# Substitutions in a nanobody modelled against dihydroneopterin aldolase

A glutamate at the end of a helix, flanked by threonine and phenylalanine, marks the site considered here on 7,8-dihydroneopterin aldolase, a folate biosynthesis enzyme from Oceanospirillales.

Target sequence: MDKVLIEQLEVSTVIGVYEWEKQQPQPLIIDLAMDIDCTAAMQSDDLTDALDYAKVAELVTQYCNKEQFQLLEKLAGELIRLIFTEFSVAAVKIKIRKPQAIENGIAAVECFRTREQMN

Starting nanobody: EVKLVESGGGLVQPGGSLRLSCAASGGSFGISTMGWYRQTPGKQRDLVADILVVGLTKYGDSVKGRFTISRDNTKNTVYLQMNSLKPEDTAVYYCARREPGGGANSAGRKYYWGQGTQVTVSS

Here is the predicted structure of the unmutated complex.
């Protein structure tokens, strides 16, 4: 299946279980891979036949800026739901990196769902 | 089959309030973006408010600060609280369920509509 990618989307999100994490946002880095058949857009060169990845990035960023979370898994689940309800994609893979979570590495979650799994 | 039934419309004086309800059946309410639109005769339907499944809301410019959209997924119902009503708010109000869009197999967004409920703001 063809994919549309957004790589290294930087967002600012209040996330974590510790009190200091709840007081201010921290940077997260998000990769998205969205399964969609690109055949029509390849032929038409028409934006209406393509996934509007700028709109995807806008909505994801807006949601991350407005909401607060404890767990990366919860954020991942909510972002997957947002994408399926707004865009006609067949599957979503999301990776969320939390660079400030550990001193000498980057903690991340990576989740994959098909539209059928969301039902 | 998706069915949307609006209620709560009526006649109200300027400055008054109304609360519209839309009961949804058929399909998965909890995974759908829902909204309210309004239409006066001879004009297109205008967005009043949307509420995404994750809780984000969007309002038409003329109703910001006066109207509030909310949803109750346990009752499959979406609400529109309308305060500080003006004669310009007179219209038929439609509940809508919005399909996903912006993909190769979609030429545009598809909507399911209710039958509408009349709101009249008059002295």
């Amino acid at each position: 299946m063809d994919k549309v990618l957004i790589e290294q989307l930087e967002v600012s999100t209040v996330i974590g279980v510790y009190e200091w994490e709840k007081q201010q946002p921290q940077p997260l880095i998000i990769d998205l891979a969205m399964d969609i058949d690109c055949t029509a857009a390849m032929q038409s060169d028409d934006l209406t036949d393509a996934l509007d990845y700028a709109k995807v990035a806008e909505l994801v960023t807006q949601y991350c800026n407005k909401e607060q979370f404890q767990l990366l898994e919860k954020l991942a689940g909510e972002l997957i739901r947002l994408i399926f309800t707004e865009f006609s994609v067949a599957a979503v893979k999301i990776k969320i990196r939390k660079p400030q979570a550990i001193e000498n590495g980057i903690a991340a979650v990576e989740c994959f769902r098909t539209r059928e799994q969301m039902n | 089959e998706v069915k949307l039934v609006e209620s709560g419309g009526g006649l109200v004086q300027p400055g008054g309030s109304l609360r519209l309800s839309c009961a949804a059946s058929g399909g998965s309410f909890g995974i759908s973006t829902m909204g309210w639109y309004r239409q006066t005769p001879g004009k297109q339907r205008d967005l009043v408010a949307d509420i995404l499944v994750v809780g984000l809301t969007k309002y038409g410019d003329s109703v910001k600060g006066r109207f509030t959209i909310s949803r109750d997924n346990t009752k499959n119902t979406v609400y529109l609280q309308m305060n500080s009503l003006k004669p310009e708010d007179t219209a038929v109000y439609y509940c809508a369920r919005r399909e996903p869009g912006g993909g190769a197999n979609s030429a545009g967004r598809k909507y399911y509509w209710g039958q509408g409920t009349q709101v009249t703001v008059s002295s």

All structures and outcomes below are computed, and none has been tested by experiment. Residues are numbered sequentially along each chain, not by an antibody scheme.

In the starting model, that glutamate, target E86, meets binder T33 in CDR1, L52 in CDR2, and R98 and G101 in CDR3. CDR2 also lies against target Y63, R81, L82 and T85. Every substitution is made in the nanobody, and each variant is compared with the template, the best design up to that point.

1. R98N and A107N alter CDR3, where R98 forms a salt bridge with target E86 and A107 grazes target T48. The pair is predicted to be harmful, and no reliable binding pose emerges. Loss of the charge pairing is a plausible cause, although the substitutions are not tested separately.

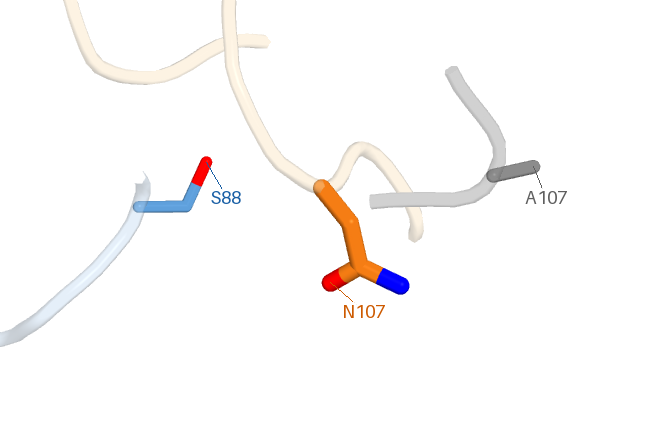
A107N is overlaid on the template's pose near target S88, with the old side chain gray, the new one orange and the target blue. These views use one predicted model apiece and draw its polar contacts as dashes; a bond that most other predictions lack is treated as absent in the text.

2. G101A, G102Y, G103E and S106H enlarge four CDR3 residues. G101 makes backbone hydrogen bonds with target E86 and S88, while the others skim target residues T48 to D52. The calculation disfavors this variant and cannot place it with confidence. The combined bulk may change the shape of the loop.

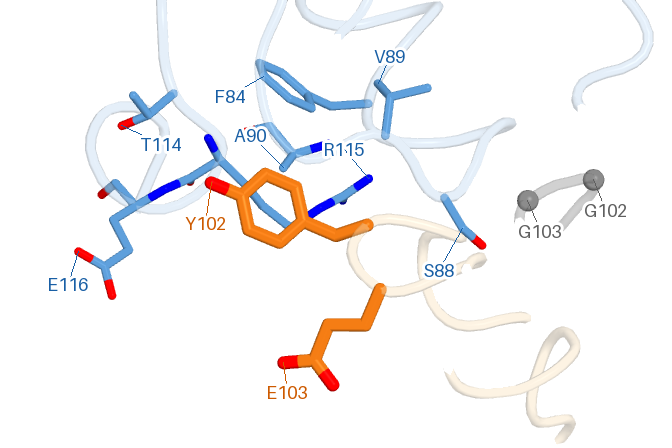
G102Y and G103E are overlaid on the template's pose near target F84, S88 and R115.

3. T33K, V54H, L56Y and A107L span all three loops. T33 hydrogen-bonds to target E86, V54 rests on target Y63 and L82, L56 also meets Y63, and A107 brushes target T48. Together they are predicted to diminish binding. The pose is uncertain, but larger, more polar CDR2 side chains might fit the hydrophobic patch poorly.

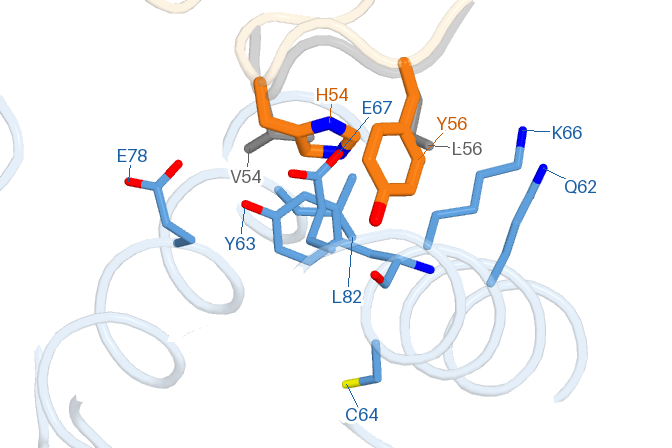
V54H and L56Y are superimposed on the template's pose beside target Y63, K66 and L82.

4. L56D and S106R replace the leucine against target Y63 and a serine just reaching target T48. The result is predicted to be damaging, with no dependable pose. A short, charged aspartate is probably a poor replacement for leucine against an aromatic ring.

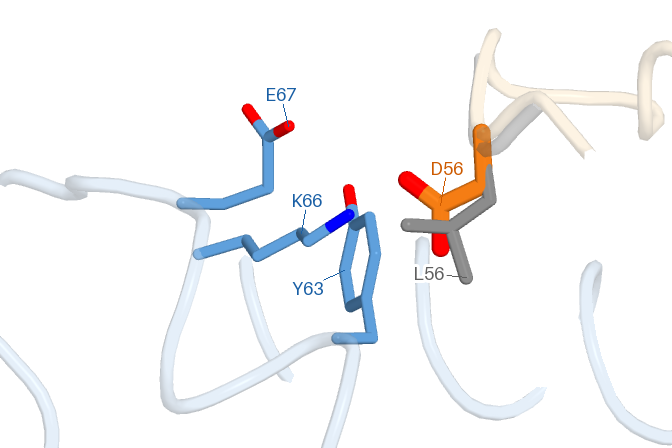
L56D is laid onto the template's pose beside target Y63, K66 and E67.

5. G55R and G101S give side chains to two glycines. G55 in CDR2 has no lasting contact, whereas the G101 backbone pairs with target E86 and S88. This variant is disfavored by the calculation. Its placement is unresolved, so contacts cannot show which substitution is responsible.

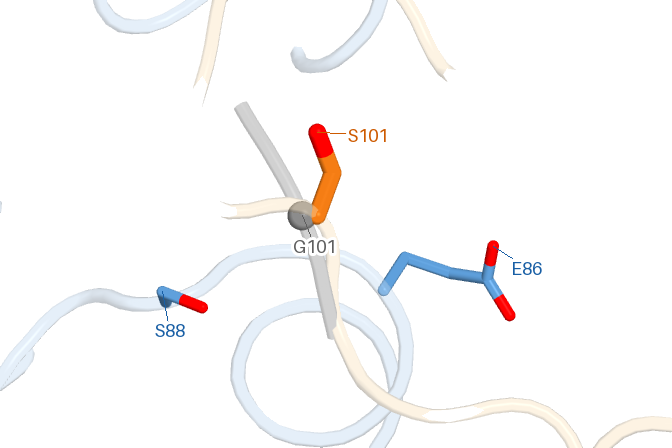
G101S is shown with target E86 and S88.

6. L56Q and G101W change the leucine on target Y63 and the glycine bonded to target E86 and S88. They are predicted to be harmful and yield no convincing complex. Glutamine may weaken the nonpolar contact, or the rigid indole may be hard to accommodate.

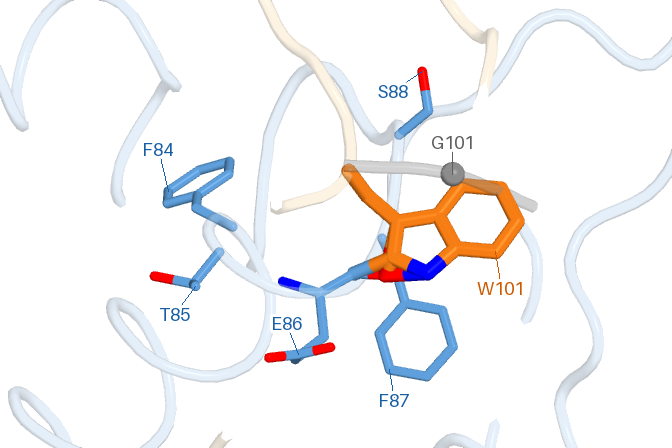
G101W appears beside target residues F84 to S88.

7. K58T, G101S, A104S and G108N introduce small polar side chains. G101 bonds to target E86 and S88, A104 lightly touches target I36 and D49, and K58 and G108 lack stable partners. The set is predicted to diminish binding, and the pose is uncertain. G101S, shared with variant 5, is a suspect but is not isolated.

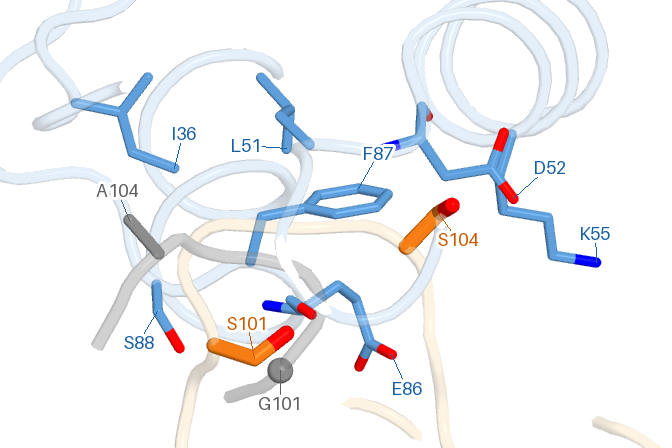
A104S and G101S are overlaid on the template's pose near target I36, D52, E86 and S88.

8. I31M and T33S modify CDR1, where I31 grazes target T85 and N119 and T33 hydrogen-bonds to target E86. The pair is predicted to be helpful, and this variant becomes the template. S33 keeps the hydrogen bond, M31 brushes target T85 and M118, and binder V53 loses its contact with target R81. These shifts do not readily explain the gain.

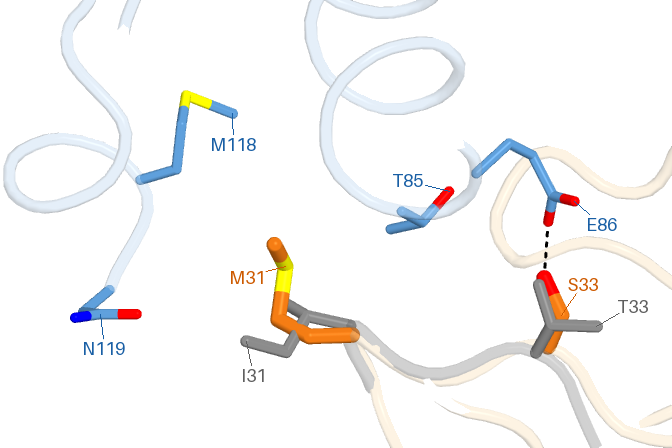
T33S and I31M are shown with target T85, E86, M118 and N119.

9. G30S and V53A replace a glycine just reaching target R81 and a valine lying against target T85. The calculation favors the variant, so both are carried forward. The backbones of S30 and A53 now hydrogen-bond to target R81, A53 retains the T85 contact, and binder M31 settles against both target residues. The smaller alanine may let the loops approach the helix more closely.

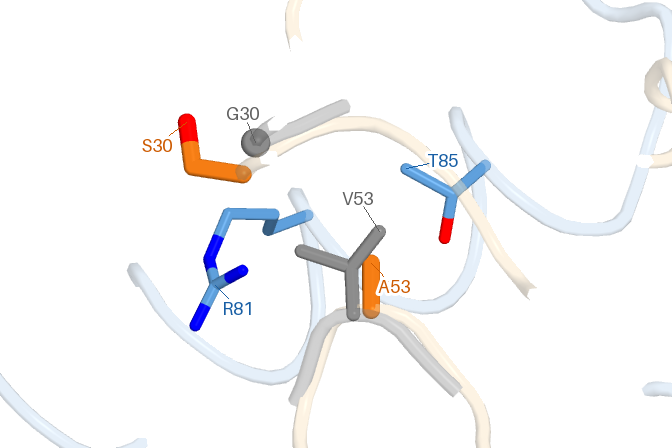
V53A and G30S are shown with target R81 and T85.

10. S33T, V54Y, R98K and G102H come together. S33 and R98 engage target E86, V54 lies against target Y63, R81 and L82, and G102 shares a backbone hydrogen bond with target D52. The combination is predicted to be severely damaging, leaving no trustworthy pose. Threonine already bonded to E86 in the starting design, so crowding by tyrosine, lysine's shorter reach or a disturbed CDR3 backbone seem likelier causes.

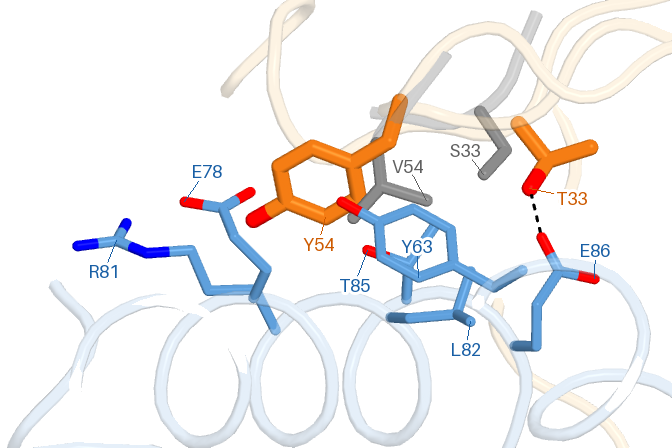
V54Y and S33T appear with target Y63, R81, L82 and E86.

11. S28I, S32H, G101R and A104I replace three residues without steady contacts and the glycine paired with the backbone of target E86 and S88. The set is predicted to boost binding, and all four enter the template. R101 keeps those backbone bonds, adds a salt bridge to E86 and lies against target F87 and K55, despite the lysine's like charge. I28 rests on target N119, H32 grazes target T85, and I104 finds no regular partner. Binder P100 loses a backbone hydrogen bond to target S88. Arginine plausibly contributes both charge and nonpolar surface, but it cannot be given sole credit.

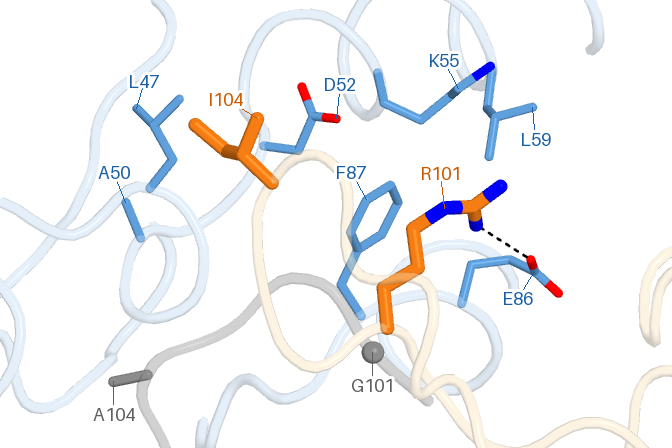
G101R and A104I are shown with target D52, K55, E86 and F87.

12. K58N and G108L alter two positions with no persistent target contact. They are predicted to be tolerated, with little change either way, and the template is retained. N58 remains unengaged, while L108 reaches target T48, a peripheral contact that apparently adds little.

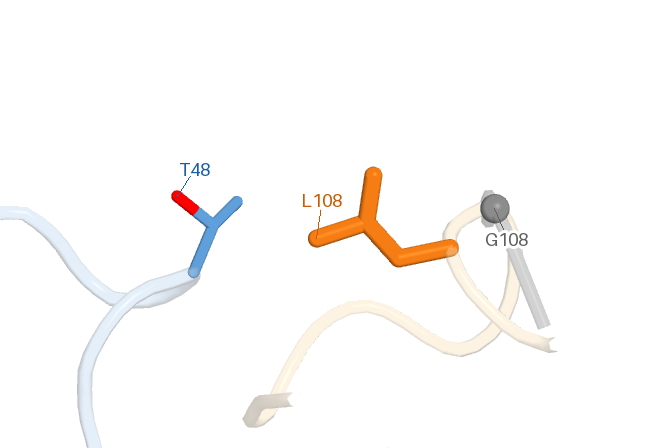
G108L is shown with target T48.

13. L52Y, R98Y, R101N and R109Y remove a leucine lying on target E86, both arginines salt-bridged to it, and the unengaged R109. This variant is strongly disfavored by the calculation and cannot be positioned reliably. Stripping the glutamate of its positive partners is a likely reason, perhaps compounded by aromatic bulk.

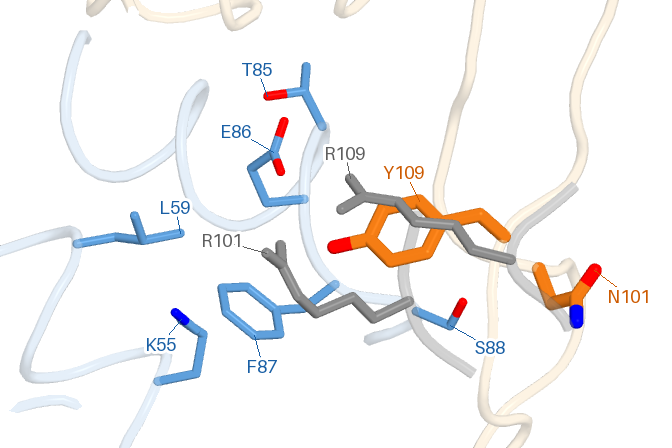
R101N and R109Y are laid onto the template's pose near target K55, E86 and F87.

14. I28N and L56W replace the isoleucine against target N119 and the leucine against target Y63 and K66. The pair is predicted to diminish binding. Both positions nevertheless keep their partners: N28 adds a hydrogen bond to the backbone of target M118, and W56 reaches target Q62 and hydrogen-bonds to target E67. Binder M31 also gains target F84. The contacts do not explain the loss, though removing water from the new polar groups may carry a cost.

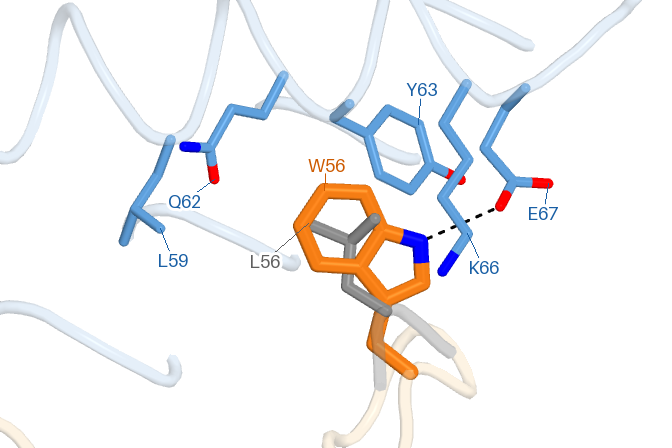
L56W appears among target Q62, Y63, K66 and E67.

15. L56G and P100W change the leucine on target Y63 and K66 and the proline seated against target T85, E86 and F87. They are predicted to be very harmful, and no credible pose results. Glycine offers no side chain for packing, while tryptophan may overfill the proline's place and loosen the loop.

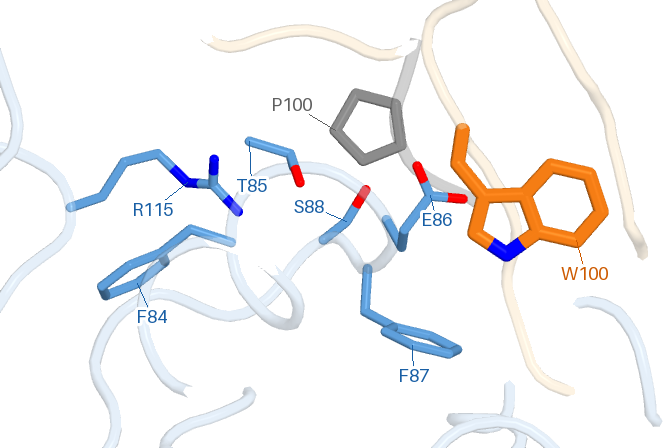
P100W is superimposed on the template's pose beside target T85, E86, F87 and R115.

16. L56F, P100G, G102R and I104V revisit the same leucine and proline, along with G102, which skims target S88, and the unengaged I104. The variant is predicted to diminish binding sharply, and its placement is uncertain. It shares changes at 56 and 100 with variant 15, suggesting that the leucine's shape, the proline's rigidity or both matter.

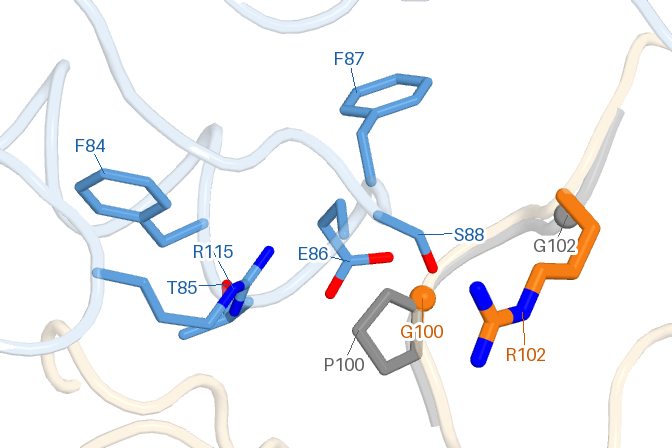
P100G and G102R are shown with target T85, E86, F87 and S88.

17. M31I and I104A restore two starting residues. M31 lies against target R81, T85 and M118, whereas I104 has no stable contact. The calculation disfavors the reversion. A104 gains a backbone hydrogen bond with target D49, but I31 only grazes T85. Binder I28 leaves target N119, S30 loses its bond to target R81, and binder K58 approaches the like-charged target K55. The longer, unbranched methionine probably helps seat CDR1, although position 104 may also contribute.

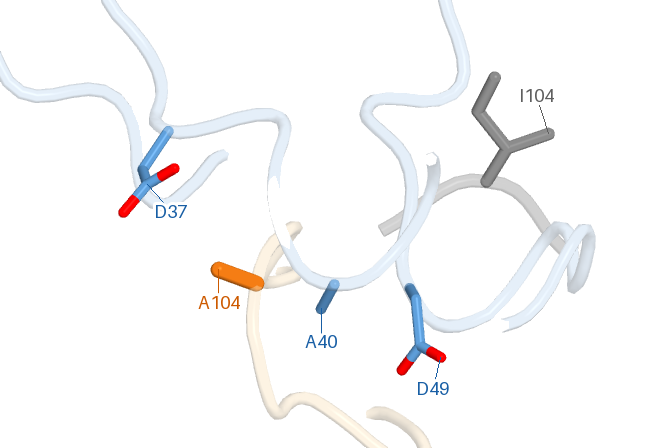
I104A is shown near target D37, A40 and D49, with the template laid onto the variant's pose.

The best design overall is variant 11, which carries S28I, G30S, I31M, S32H, T33S, V53A, G101R and A104I. Together these are predicted to be highly advantageous relative to the start, although the interface is modelled with only moderate confidence.

Final nanobody: EVKLVESGGGLVQPGGSLRLSCAASGGIFSMHSMGWYRQTPGKQRDLVADILAVGLTKYGDSVKGRFTISRDNTKNTVYLQMNSLKPEDTAVYYCARREPRGGINSAGRKYYWGQGTQVTVSS

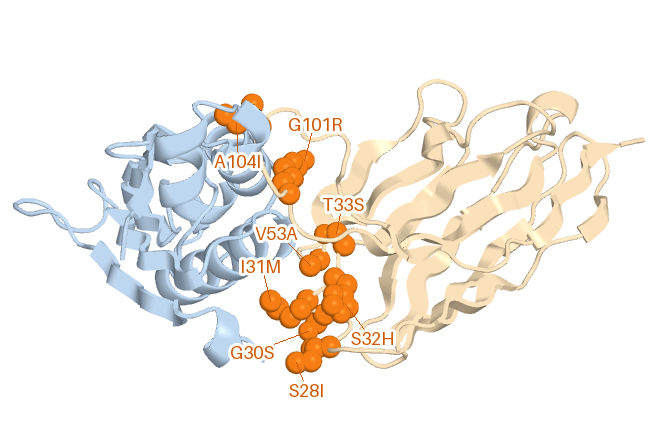
The final complex shows the target in pale blue, the nanobody in pale orange and the side chains that differ from the start as orange spheres.

The predictions favor a binder that surrounds target E86, with arginines at 98 and 101, a small hydroxyl side chain at 33, leucine at 52 and proline at 100. The backbone at binder position 101 also pairs with target E86 and S88. Along target R81 and T85, the favored arrangement has small residues at 30 and 53 offering backbone hydrogen bonds and a flexible methionine at 31, with isoleucine at 28 reaching target N119. Around target Y63, moderate aliphatic side chains are preferred: valine at 54 and leucine at 56.

The calculations disfavor variants that replace binder R98, P100 or L56, put rings at 52 or 54, or place alanine, serine, asparagine or tryptophan at 101. Added peripheral contacts do not by themselves improve predicted binding. Because every variant combines substitutions, each preference at a single position remains an inference.